The target is RidA, an enamine deaminase of the YjgF/YER057c/UK114 family from Alphaproteobacteria.

Target sequence: MIRHHLKSADAQGLSAVRSSSIAVVNGTAHMTVIPPLPIRHDQTAAEQAAAIFQEIERRLESVGSSKSRIAHITIWLSHLMYFQEVTEVWNEWVDPANPPVRACAQVNLANKNLKVEMIVVADAS

Its site combines a helical face, bearing Met81, Gln84 and the acidic Glu85, Glu88 and Glu92, with a loop from Arg40 to Thr44 and the nearby Glu47, His79 and Lys115. The binder is a helical minibinder of 70 residues.

Starting sequence: SEDAKNLALPGKANALMARLTKNSKKGKKLFRKTSAAASDAADDPSTPMKEILKIVLKGLKKVIKAVKND

Structure prediction before any mutation:
Amino acid sequence: MIRHHLKSADAQGLSAVRSSSIAVVNGTAHMTVIPPLPIRHDQTAAEQAAAIFQEIERRLESVGSSKSRIAHITIWLSHLMYFQEVTEVWNEWVDPANPPVRACAQVNLANKNLKVEMIVVADAS
Amino acid sequence: SEDAKNLALPGKANALMARLTKNSKKGKKLFRKTSAAASDAADDPSTPMKEILKIVLKGLKKVIKAVKND
């Protein structure tokens, strides 16, 4: 059984990418998260990571989940120079009793100002 | 490898700037300026890592000075 949570009407304009904010498949939540728009040219990778973590928690709460129930986070960085500052924000943020499985890699991202993007899988049963 | 070590050096400076500027408005503004310049340089794949490192270290010196004057 799958449920899709649609993006807001403002995000669903003719030029917007058609995608879900969350999909829940058999009690498992799936999301990809970027910082809230607009993504400023001067926004640091640490700031982008912090904004992403806040958005992850907001979306998890909307489906009855929490950061303690995250199974996996994949982190895409536009450059490896952001690795340590993002990791330090991560270490301050994660539930130390329930840390997710983590992968982190450099990837060419689709937005010029985007430094960090995350893919999240969580228990929402 | 030497290339892996070179990639780590700007990352250490970025992380230090992030820590130093948590409670400094002037420091955050300087870190953001540095981040923009480093990102612009990194967007050009021909830019040597040494040039990115120069930008980040110059920014770090400015951040340290601004935070000390608070």

Every structure and outcome here comes from computational prediction, and nothing has been measured in a laboratory. Each mutant makes replacements in the running best binder, initially the starting design, and is compared with it.

## Mutant 1

What follows from changing Leu7 to Phe and Arg32 to Lys? Leu7, in helix 1, has no steady partner; Arg32, in helix 2, lies against target Asp42 and forms a salt bridge with target Glu47, close to the target's like-charged Arg40.

The mutant is a far poorer predicted binder and cannot be placed reliably on the target. The shorter lysine may bridge less well, though Phe7 could also be responsible.

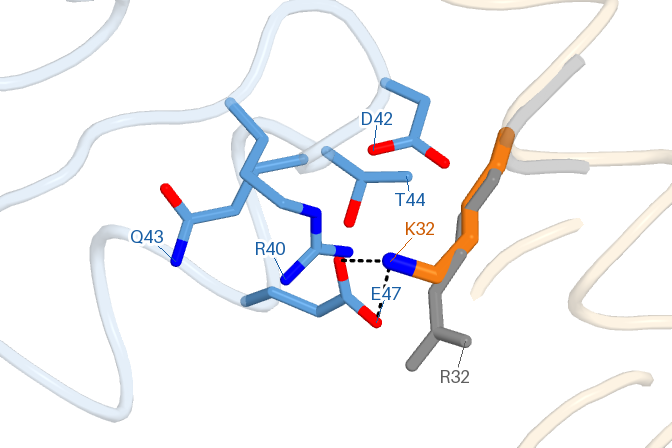
Arg32 to Lys near target Arg40, Asp42 and Glu47, with the old side chain gray, the new one orange and target residues blue. In every panel, a dashed line is a polar contact in that particular model; the text goes by what most predictions agree on, which may be fewer bonds.

## Mutant 2

Binder Arg19 forms a salt bridge with target Glu88, while Ser39 grazes target Met81, Tyr82 and Lys115. How do Arg19 to Asn and Ser39 to Leu fare?

They are predicted to weaken binding greatly, leaving no dependable arrangement of the complex. Neutral asparagine cannot keep the charge pair, which may be part of the cost.

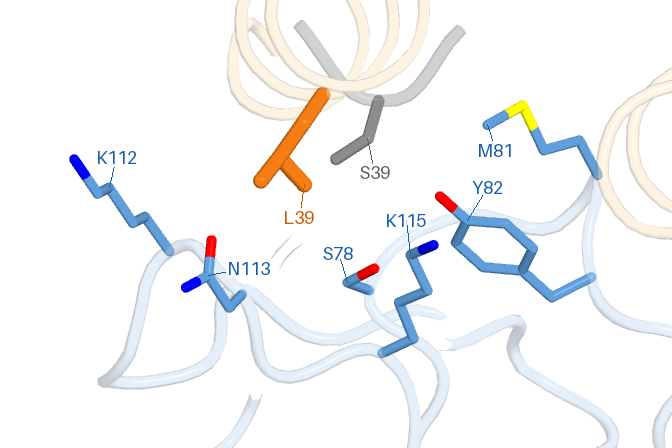
Ser39 to Leu beside target Met81, Tyr82 and Lys115.

## Mutant 3

In helix 2, Phe31 rests on target Thr44 and Ala38 on target Met81. What is the effect of Phe31 to Tyr with Ala38 to Asp?

This mutant scores far below the running best, and its placement is uncertain. A charge beside the oily methionine is plausibly unfavorable, and tyrosine's hydroxyl may also fit poorly.

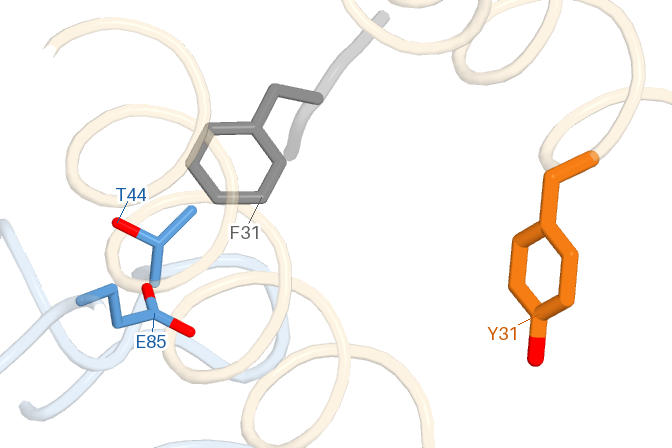
Phe31 to Tyr near target Thr44 and Glu85, with the mutant overlaid on the earlier pose.

## Mutant 4

What happens with Lys12 to His and Arg19 to His? Both lie in helix 1, where Lys12 brushes target Gln84 and Arg19 pairs with target Glu88.

The design underperforms badly in silico. His12 has no lasting contact, while His19 still touches target Glu88 and hydrogen-bonds to it. A mostly neutral ring may be a poor substitute for a salt bridge, although both replacements remove positive charge.

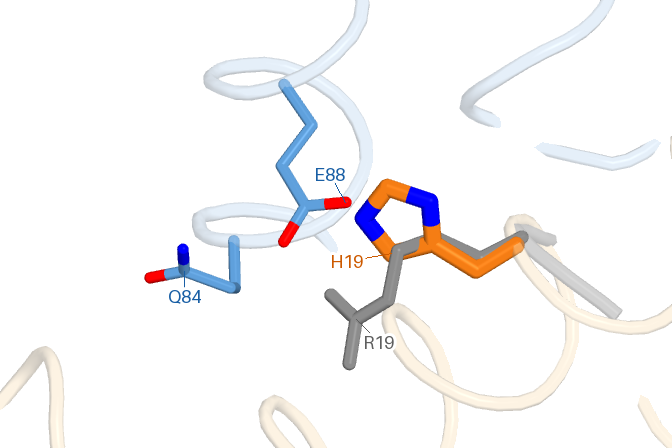
Arg19 to His beside target Gln84 and Glu88.

## Mutant 5

Binder Ala36 nestles against target His41 and Asp42, and binder Asp40 hydrogen-bonds to that histidine. How does this loop receive Ala36 to Asp and Asp40 to Gln?

The pair is predicted to diminish binding sharply, and no trustworthy pose emerges. Repulsion between the new aspartate and target Asp42 is one possible cause; disturbing the hydrogen bond is another.

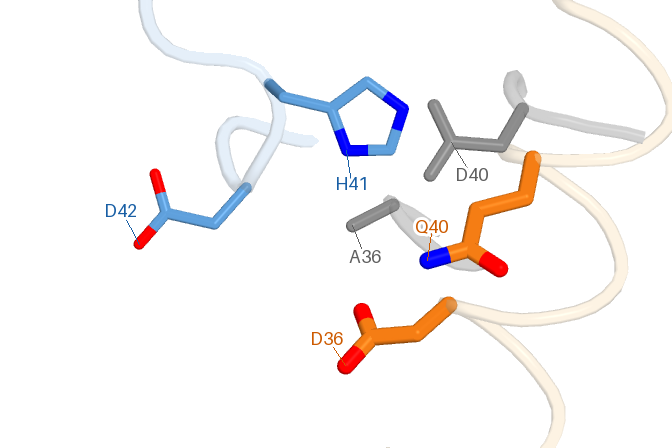
Ala36 to Asp and Asp40 to Gln near target His41 and Asp42.

## Mutant 6

What comes of Arg32 to Lys with Ser35 to Lys? Arg32 bridges to target Glu47, while Ser35 sits against target Thr44 and hydrogen-bonds to target Lys115.

The result is a much poorer predicted binder with no reliable placement. Lys35 may crowd the loop and repel target Lys115. Both mutants containing Lys32 fare badly, but neither tests it alone.

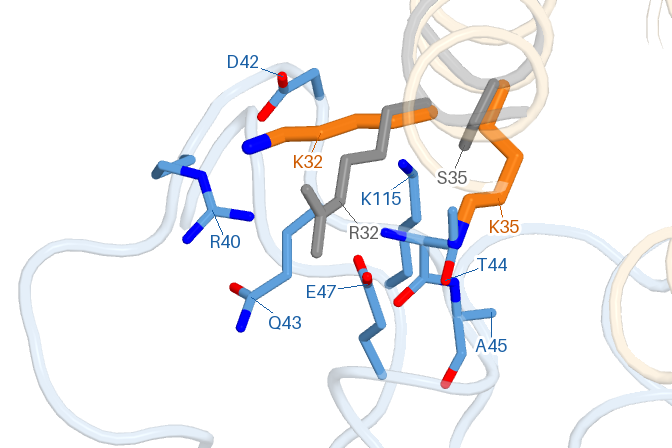
Arg32 to Lys and Ser35 to Lys, overlaid on the earlier pose, near target Thr44, Glu47 and Lys115.

## Mutant 7

Binder Asn14 hydrogen-bonds to the backbone of target Met81, and Ala36 touches target His41 and Asp42. What do Asn14 to Tyr and Ala36 to Leu do?

They score far below the running best, and the binding geometry is unresolved. Both add bulk at existing contacts, so crowding at either is a reasonable guess.

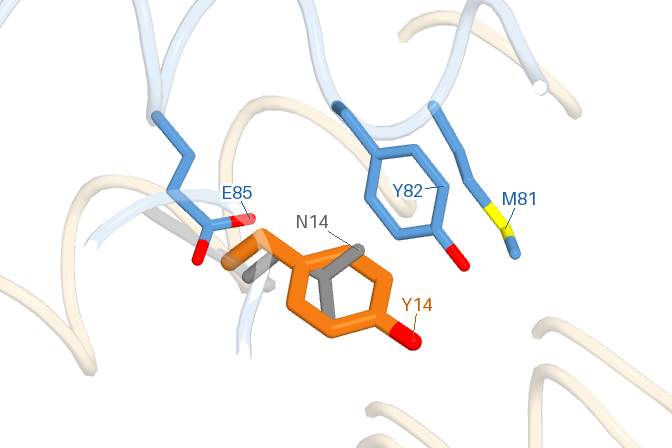
Asn14 to Tyr beside target Met81, Tyr82 and Glu85.

## Mutant 8

How about Ala36 to Asn with Ser39 to Ile? Ala36 meets target His41 and Asp42, whereas Ser39 only skims target Met81, Tyr82 and Lys115.

Binding is predicted to weaken greatly. Ile39 settles against target His79, Met81 and Tyr82, but Asn36 leaves the loop, and binder Asn14, Arg19 and Lys22 each lose a contact. New contacts, including a salt bridge from binder Lys28 to target Glu47, apparently cannot compensate.

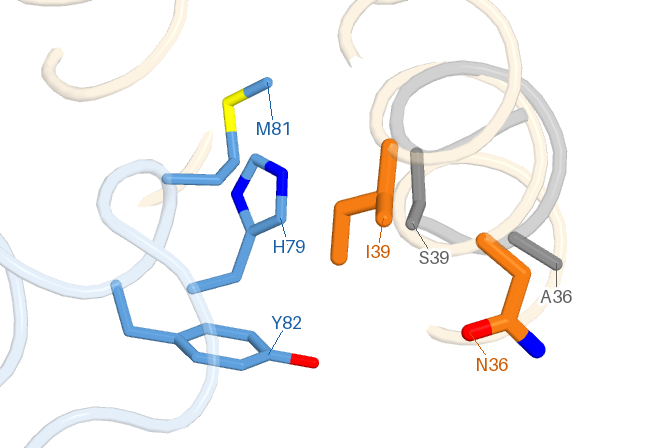
Ser39 to Ile and Ala36 to Asn with target His79, Met81 and Tyr82, the old binder overlaid on the new pose.

## Mutant 9

Ala18, in helix 1, lightly touches target Ala46 and Glu85; Leu30, in helix 2, has no steady partner. What results from Ala18 to Val and Leu30 to Ala?

The mutant is a better predicted binder and becomes the running best. Val18 and binder Asn14 now press against target Glu85, which binder Ala15 releases, while Ala30 stays out of contact. Valine may fill a gap along the glutamate's carbon chain, though the two replacements are not tested separately.

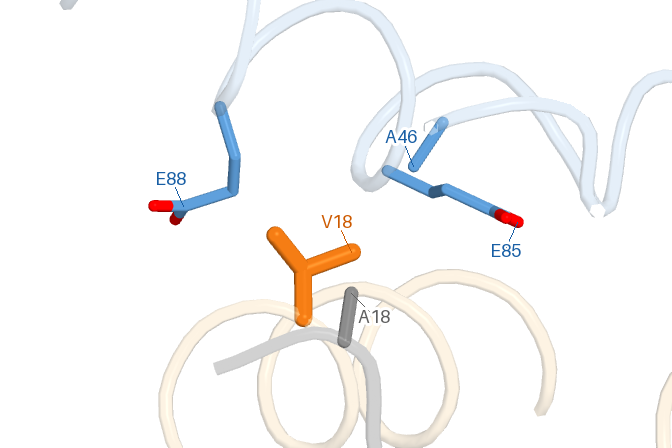
Ala18 to Val near target Ala46, Glu85 and Glu88.

## Mutant 10

What is the effect of Arg19 to Phe and Asp43 to Phe? Arg19 pairs with target Glu88, and binder Asp43 just reaches target Lys112.

This design heavily underperforms the running best in silico. Phe43 leans on target Lys112, but Phe19 finds no partner, and the binder shifts, losing contacts at its Asn14 and Ala15. A third setback involving Arg19 suggests that its salt bridge anchors helix 1.

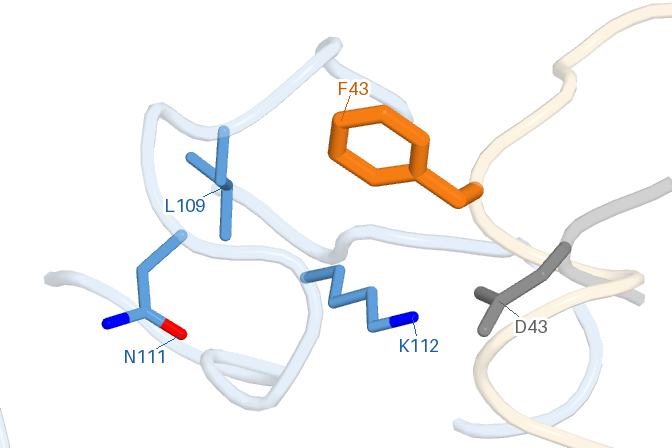
Asp43 to Phe near target Leu109, Asn111 and Lys112.

## Mutant 11

Binder Ala8 grazes target Gln84, and binder Lys29 makes no sustained contact. How do Ala8 to Asn and Lys29 to Glu compare?

They score about level with the running best and are not kept. Asn8 hydrogen-bonds to target Gln84 and the backbone of target Leu80, while Glu29 stays free of the target. The new bonds may merely repay the cost of displacing water.

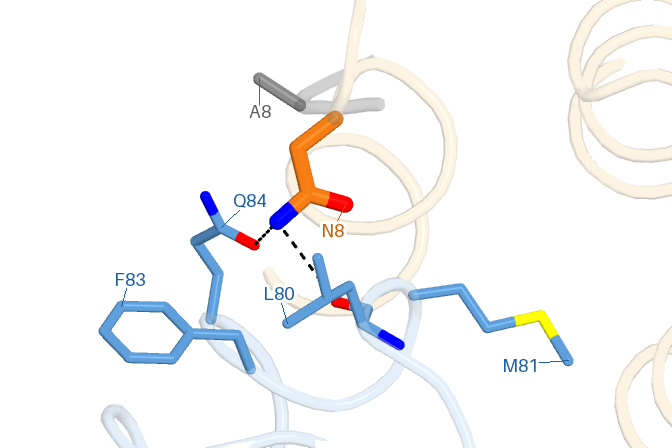
Ala8 to Asn beside target Leu80, Met81 and Gln84.

## Mutant 12

What follows from Val18 to Lys and Asp40 to Glu? Val18 rests on target Glu85, and binder Asp40 hydrogen-bonds to target His41.

The replacements are predicted to diminish binding severely. Neither new residue holds a contact, and the binder moves, trading helix 1 contacts for backbone hydrogen bonds to target His79 and Gln106. Lysine might seem suited to an acidic face, but either longer side chain may be too large for its place.

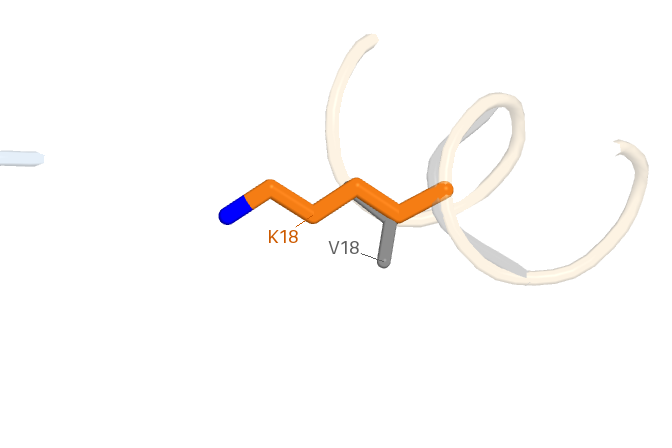
Val18 to Lys, with the old binder overlaid on the new pose and no target residue near enough to draw.

## Mutant 13

Binder Phe31 lies on target Thr44, and Ala38 on target Met81. What happens with Phe31 to Thr and Ala38 to Val?

The mutant is a poorer predicted binder. Val38 keeps the methionine contact, but Thr31 scarcely reaches target Thr44, and binder Asn14 loses its contacts as others form. Removing the ring may leave a gap, or valine may nudge the binder aside.

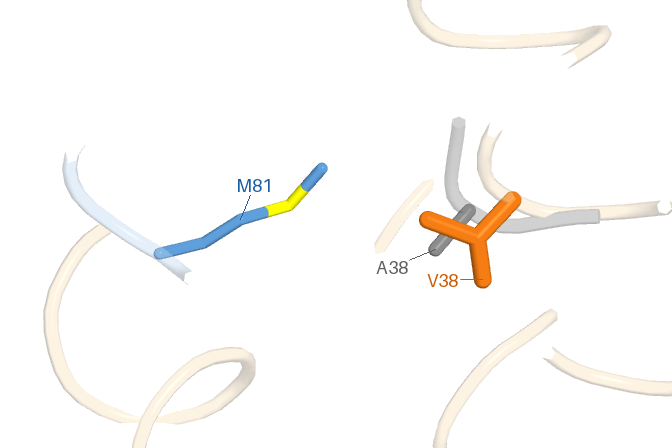
Ala38 to Val beside target Met81.

## Mutant 14

How does Ala8 to Asn fare alongside Asn14 to Leu? Ala8 brushes target Gln84, while Asn14 touches target Glu85 and hydrogen-bonds to the backbone of target Met81.

The pair is predicted to strengthen binding greatly, giving a new running best. Leu14 lies against target Met81 and Glu85, binder Phe31 also reaches that glutamate, and Asn8 makes only glancing contacts. Nonpolar packing on the methionine may be worth more than the lost hydrogen bond, with leucine perhaps fitting where the tyrosine of mutant 7 does not. The level result with Asn8 in mutant 11 supports this reading, although Leu14 is never tested alone.

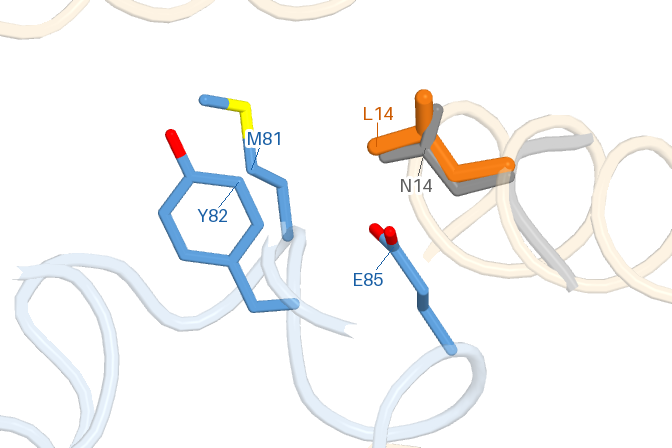
Asn14 to Leu near target Met81, Tyr82 and Glu85.

## Mutant 15

Binder Phe31 now spans target Thr44 and Glu85, and Met49, in the binder's helix 3, has touched target His79. What do Phe31 to Ile and Met49 to Arg bring?

They score below the running best. Ile31 retains only target Thr44, Arg49 has no stable partner, and helix 1 contacts rearrange. Isoleucine probably lacks the ring's reach, and the lost histidine contact may matter too.

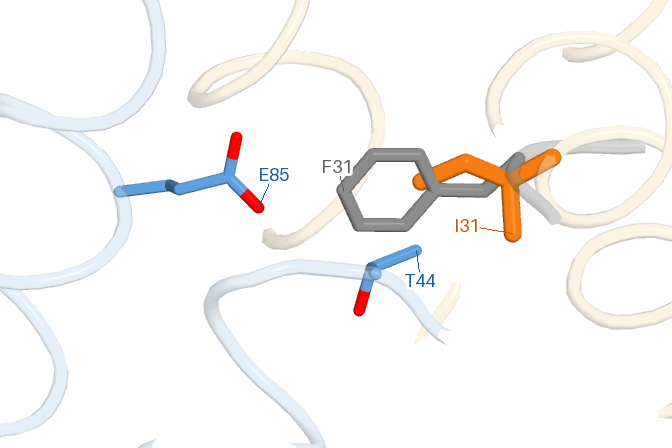
Phe31 to Ile near target Thr44 and Glu85.

## Mutant 16

What comes of Lys12 to Gln and Phe31 to Ala? Lys12 skims target Gln84, while Phe31 contacts target Thr44 and Glu85.

In silico, the mutant underperforms by a wide margin. Gln12 holds no contact, Ala31 hardly meets target Thr44, and helix 1 rearranges much as in mutant 15. The larger drop fits a need for bulk at position 31, though the accompanying replacements differ.

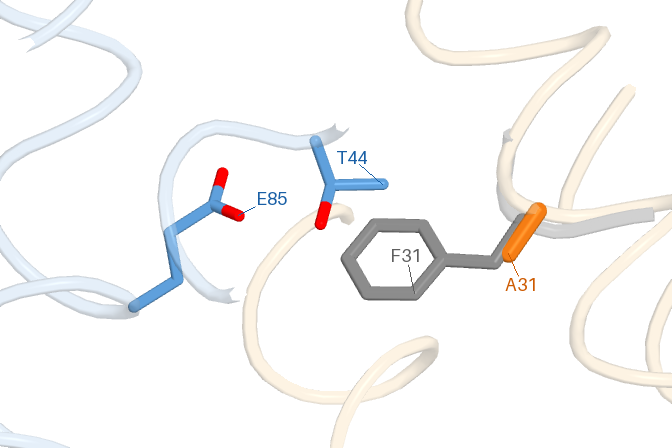
Phe31 to Ala near target Thr44 and Glu85.

## Mutant 17

Neither Pro10, in helix 1, nor Lys25, in helix 2, steadily touches the target. What is the effect of Pro10 to Val and Lys25 to Pro?

Together they are predicted to boost binding, and both are kept. Val10 and binder Leu7 now rest on target Met81, while Pro25 remains out of contact. Fuller burial of the methionine is a plausible reason, though moving a proline could also help shape the helices.

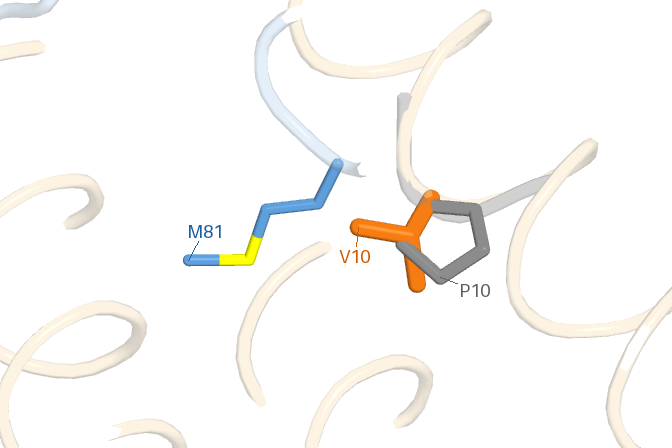
Pro10 to Val beside target Met81.

## What this target wants

Mutant 17 is the overall best and a far better predicted binder than the starting design. It carries Ala8 to Asn, Pro10 to Val, Asn14 to Leu, Ala18 to Val, Lys25 to Pro and Leu30 to Ala.

Final sequence: SEDAKNLNLVGKALALMVRLTKNSPKGKKAFRKTSAAASDAADDPSTPMKEILKIVLKGLKKVIKAVKND

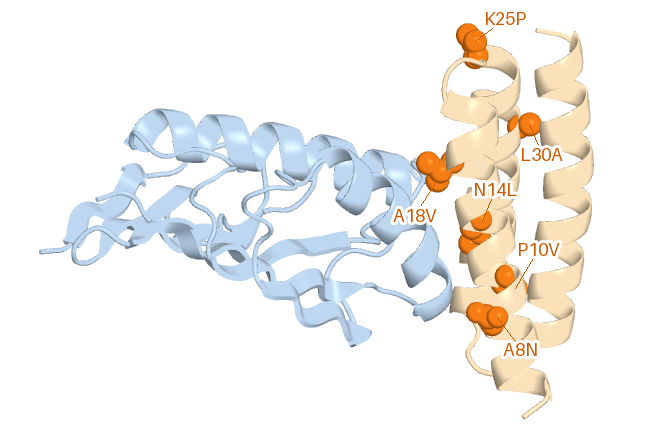
The final complex, with the target pale blue, the binder pale orange and side chains that differ from the start as orange spheres.

On helix 1, the predictions favor aliphatic side chains: Leu7, Val10 and Leu14 around target Met81, and Val18 against target Glu85 and Glu88. Polar contacts flank them, with Asn8 hydrogen-bonding to target Gln84, and the positive Arg19 and Lys22 pairing with target Glu88 and Glu92.

On helix 2, they favor the Phe31 ring across target Thr44 and Glu85, Arg32 bridging to target Glu47, small Ser35 and Ala36 against the target's loop, and binder Asp40 bonding to target His41.

The predictions disfavor designs that replace Arg19, shrink Phe31, enlarge Ser35, Ala36 or Ser39, or put charge at binder positions 18 or 38. Because the replacements come in pairs, these single-position preferences remain inferences. Overall, the favored binder adds compact nonpolar contact while preserving its salt bridges.